How does a protein grip a surface that mixes greasy side chains, charges and strand backbone? Nonpolar groups tend to favor burial, while polar groups need partners to replace the water they lose. That is the problem posed by this site on a BppU N-terminal domain-containing protein from Defluviimonas. The binder is a nanobody, numbered sequentially along its chain.

Target sequence: MQFEIKQGEDLVIDFTRRDAAGVPVDISGDTITSKVAMRDFSGDLTTAKVNAAAGQGRLTASAAETATWPAATLEADVKFDGGAGQVRKSKTFRIKVTKGPTP

Starting nanobody: QVKLEESGGGLVQAGRSLRLSCAASEHLSSIFLMGWFRQAPGKERESVAVIGTGSGLRSYADSVKGRFTISRDNAKKTLYLQMNSLKPEDTAVYYCAAEESLFSDELSWGQGTQVTVSS

Every structure, and every gain, loss or tie described here, is computed rather than measured. Each round applies swaps to the reference, the best design so far, and is judged against it.

## Round 1: Position 57

In CDR2, L57 packs against the target's F3, I5 and L11. What does L57M do?

The swap is predicted to be neutral, so the reference stays. M57 lies against target L11 and V12, apparently trading one nonpolar contact for another.

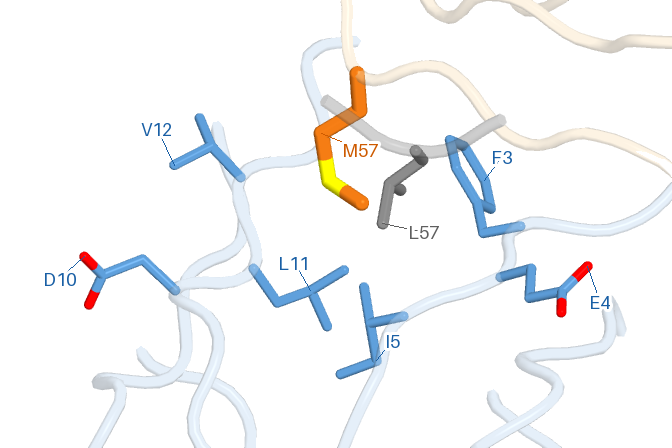
L57M near target F3, I5, L11 and V12, with the old side chain gray, the new one orange and target residues blue. Here and below, any dashes link polar atoms that lie close in one sampled model; the description keeps to bonds found in a majority of the models.

## Round 2: Positions 32, 33 and 55

CDR1's F32 rests on target F3, I13, K91 and F93, and L33 on target M1, Q2 and F3. CDR2's S55 grazes target D10 and V12. How do F32T, L33N and S55G fare together?

The variant is expected to be a much weaker binder, and the model cannot place it reliably. Lost nonpolar surface is a plausible cause, though no single swap can be blamed.

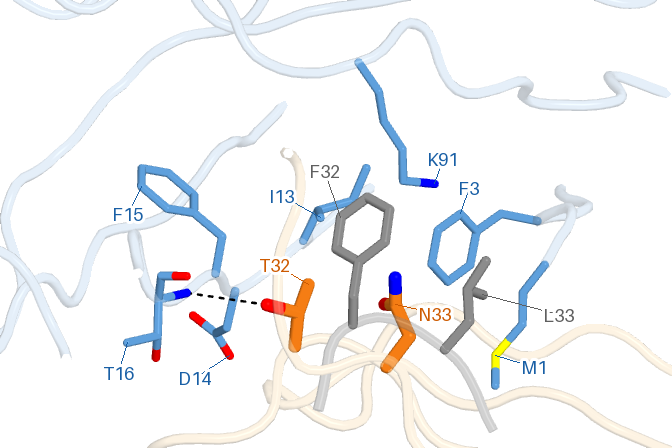
F32T and L33N near target M1, F3, I13 and K91.

## Round 3: Positions 35 and 100

G35 in CDR1 just reaches target M1, while E100 in CDR3 forms a salt bridge with target R18. What follows from G35D with E100R?

The pair is predicted to impair binding, leaving the docking uncertain. R100 may repel the target's R18, or D35 may bury an unpaired charge.

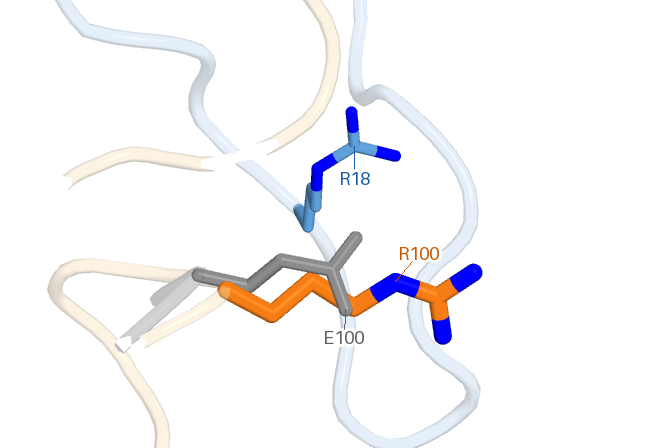
E100R beside target R18.

## Round 4: Position 35

Binder G35 makes only slight contact with target M1. What happens with G35Y alone?

This design is less likely to bind, by the model, and has no dependable pose. There may be too little room for a ring.

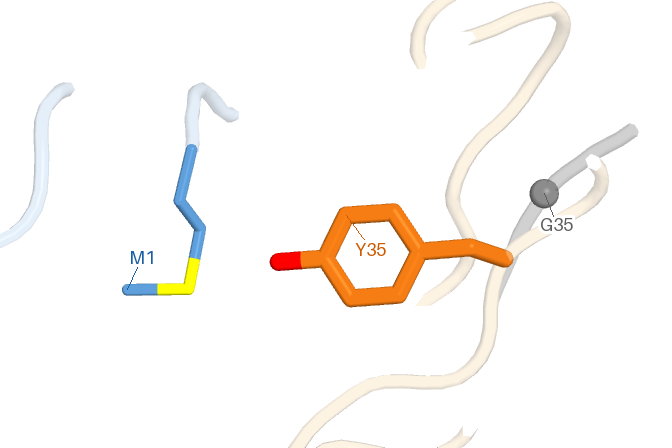
G35Y beside target M1.

## Round 5: Position 52

CDR2's G52 brushes the target's F3. How does G52K compare?

It is predicted to be strongly deleterious, with no clear binding arrangement. Lysine probably brings a charge into nonpolar surroundings.

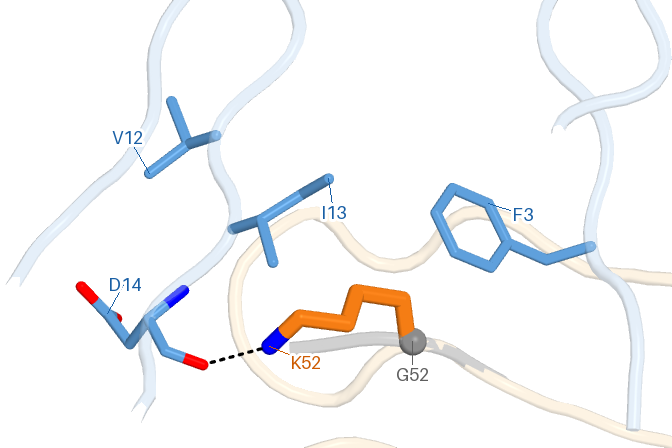
G52K near target F3, V12, I13 and D14.

## Round 6: Positions 33, 103 and 107

L33 contacts the target's first three residues. In CDR3, F103 lies against target R17, F80 and R88 through S90, and L107 skims target M1. What is the net effect of L33A, F103Q and L107E?

Predicted binding hardly changes, and the reference stays. A33 keeps contact with target F3, Q103 makes only glancing contacts, and E107 hydrogen-bonds to the target's M1 backbone. Binder E26 and E100 lose their salt bridges to target R18, so gains and losses may cancel.

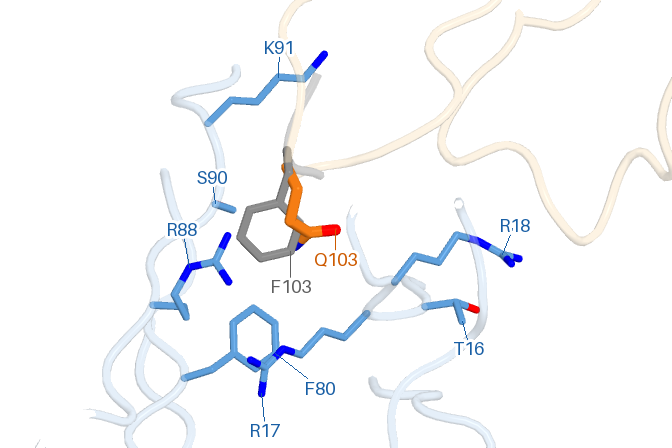
F103Q near target R17, F80, R88 and S90.

## Round 7: Positions 52 and 57

G52 lightly touches target F3, and L57 covers target F3, I5 and L11. What comes of combining G52L and L57M?

The pair is predicted to improve binding and becomes the reference. L52 packs against target F3 and I13, and M57 against target F3, L11 and V12. Binder S55 and S59 gain hydrogen bonds to the backbone of target V12 and E4, respectively. Since L57M alone was neutral, leucine filling a nonpolar gap is the likely cause, though the swaps may cooperate.

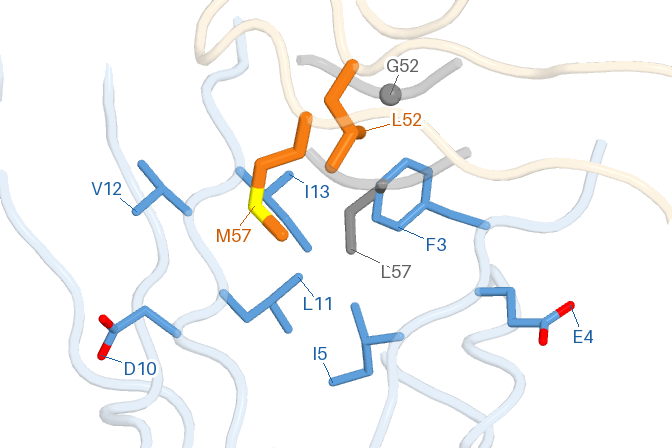
G52L and L57M near target F3, L11, V12 and I13.

## Round 8: Position 103

Binder F103 spans target R17, F80 and R88 through S90. How does F103L perform?

It is predicted to destabilize the complex severely. L103 retains packing only with target R17 and S90, and binder S104 loses its backbone hydrogen bond with target K91. Leucine may seat the loop poorly.

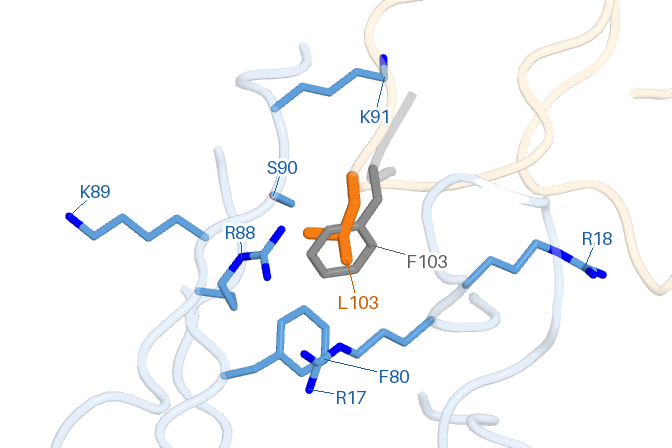
F103L near target R17, F80, S90 and K91.

## Round 9: Position 103 again

Starting from the same F103 contacts, including target R17 and F80, what does F103G do?

The predicted effect is neutral, and the reference stays. G103 sits loosely by target K91, T92 and F93, while binder L102 gains contact with target V78. Glycine may let the loop resettle in a way leucine cannot, but the contacts do not fully explain the difference.

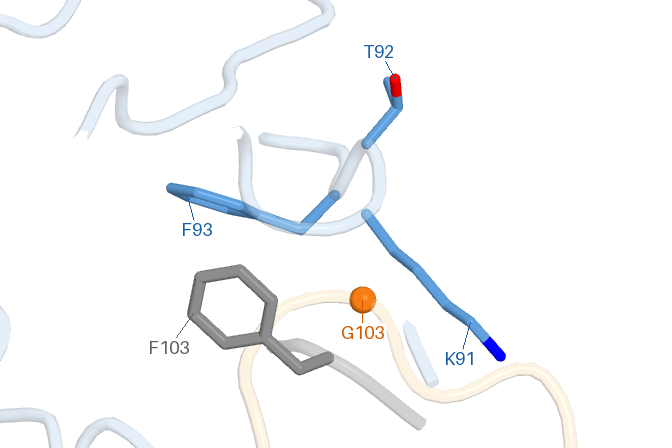
F103G near target K91, T92 and F93, with the old binder laid onto the new pose.

## Round 10: Positions 54 and 102

CDR2's G54 grazes target D14. CDR3's L102 packs on target F15, S90 and F93 and shares a backbone hydrogen bond with target K91. What about G54Y with L102I?

A far weaker binder is expected. Y54 meets target D14, while I102 keeps the backbone bond and exchanges target F93 for V78. These modest changes do not explain so large a drop, and either swap could be responsible.

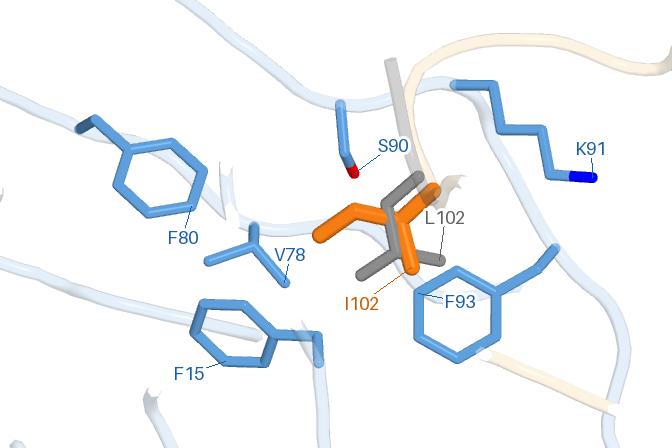
L102I near target F15, V78, K91 and F93.

## Round 11: Position 59

CDR2's S59 sits against target F3 and E4 and hydrogen-bonds to the E4 backbone. What is the effect of S59G?

The design is far less likely to bind, by the model. G59 loses that bond and most of the packing, and binder M57 leaves target V12. Serine seems to hold CDR2 against the target's strand.

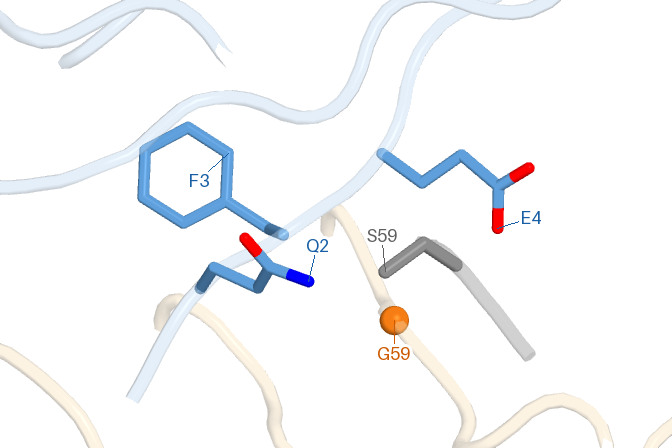
S59G near target Q2, F3 and E4.

## Round 12: Position 33

In the current reference, binder L33 packs only against target M1. How does L33A fare alone?

It is predicted to be beneficial and is carried forward. A33 scarcely reaches M1, but binder F32 gains packing with target F15, and binder E99 with target M1. The smaller side chain may let its neighbors settle closer.

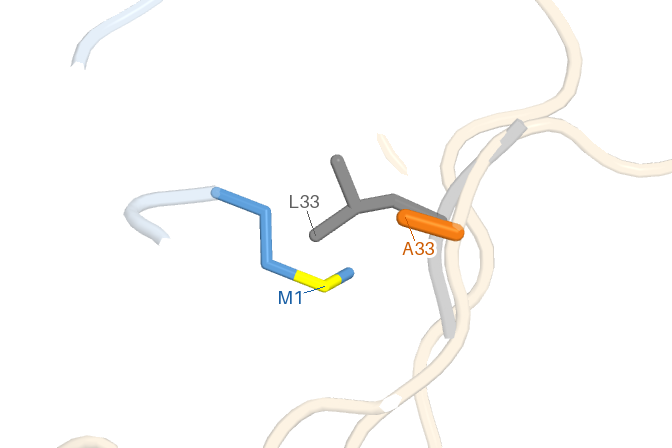
L33A beside target M1.

## Round 13: Position 52

Binder L52 lies against target F3 and I13. What does L52Y bring?

The swap is predicted to impair binding greatly, and no reliable pose emerges. Tyrosine may be too bulky, or its hydroxyl too polar, for a space that suits leucine.

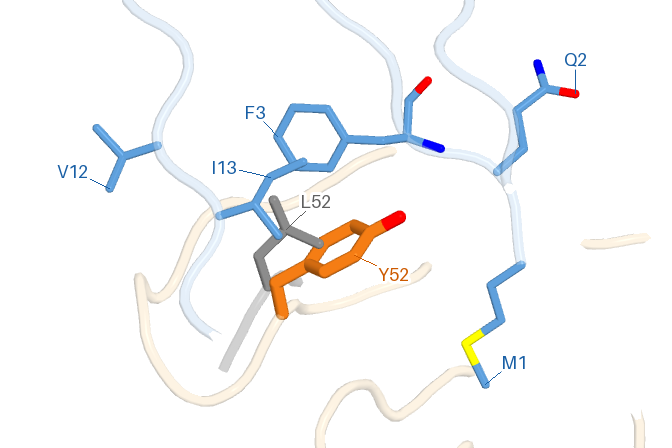
L52Y near target F3, V12 and I13.

## Round 14: Positions 32 and 35

Binder F32 now rests on target I13 and F15, and G35 skims target M1. How do F32D and G35K compare?

Together they are predicted to be highly deleterious, leaving the binder's placement unresolved. Both put charges beside nonpolar target residues, a likely cost that cannot be apportioned between them.

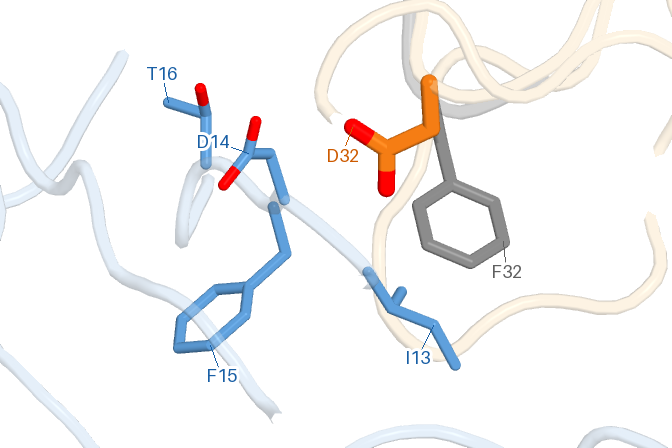
F32D near target I13 and F15, with the variant laid onto the earlier design's pose.

## Round 15: Positions 53, 99 and 107

CDR2's T53 has no lasting target contact. CDR3's E99 packs on target M1 and K91, hydrogen-bonding to the M1 backbone and forming a salt bridge with K91. L107 also packs on M1. What results from T53I, E99D and L107E?

The trio is predicted to stabilize the complex and becomes the reference. D99 keeps the salt bridge, E107 takes over the hydrogen bond to target M1, and binder S101 gains a backbone hydrogen bond with target K91. I53 still lacks a steady contact. Sharing the polar work between two acids may help, but no swap is tested alone.

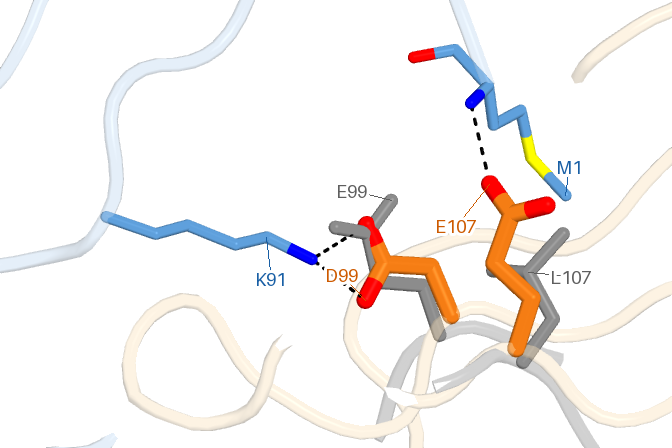
E99D and L107E near target M1 and K91.

## Round 16: Positions 30 and 99

CDR1's S30 brushes target R18, while D99 packs on target M1 and pairs with target K91. What do S30E and D99Q do?

Binding is predicted to stay about level, so neither is kept. E30 forms a salt bridge with target R18, and Q99 hydrogen-bonds to the target's M1 backbone. Target K91 loses its salt bridge with position 99 and its hydrogen bonds with binder S101 and L102, perhaps offsetting those gains.

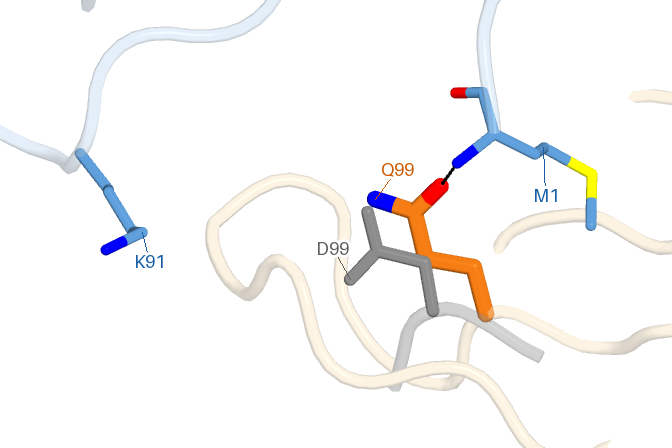
D99Q near target M1 and K91.

## What the target wants

The best design comes from round 15 and carries L33A, G52L, T53I, L57M, E99D and L107E. It has a confidently modelled interface and is expected to be a much stronger binder than the start.

Final nanobody: QVKLEESGGGLVQAGRSLRLSCAASEHLSSIFAMGWFRQAPGKERESVAVILIGSGMRSYADSVKGRFTISRDNAKKTLYLQMNSLKPEDTAVYYCAADESLFSDEESWGQGTQVTVSS

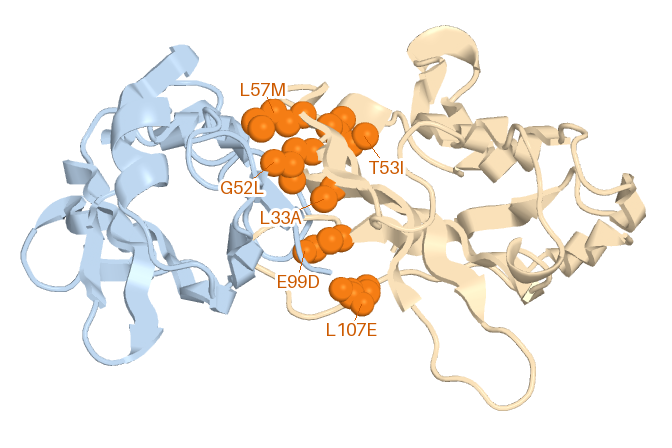
The whole final complex, with the target pale blue, the binder pale orange and side chains that differ from the start as orange spheres.

The predictions favor nonpolar cover for the target's M1, F3, L11, V12, I13 and F15, supplied by binder F32, F37, V50, L52 and M57. Size matters: leucine suits position 52, alanine suits 33, and serine is preferred to glycine at 59.

In CDR3, they favor keeping L102 against target F15 and F93, with backbone hydrogen bonds linking binder S101, L102 and S104 to target K91. Acids at 99 and 107 suit the target's K91 and M1 backbone, respectively. F103 covers target R17 and F80, although glycine is tolerated there.

The predictions argue against lysine or tyrosine at 52, leucine at 103 and tyrosine at 35. On the less direct evidence of combined swaps, they also disfavor polar replacements for F32, charges at 35, and G54Y paired with L102I.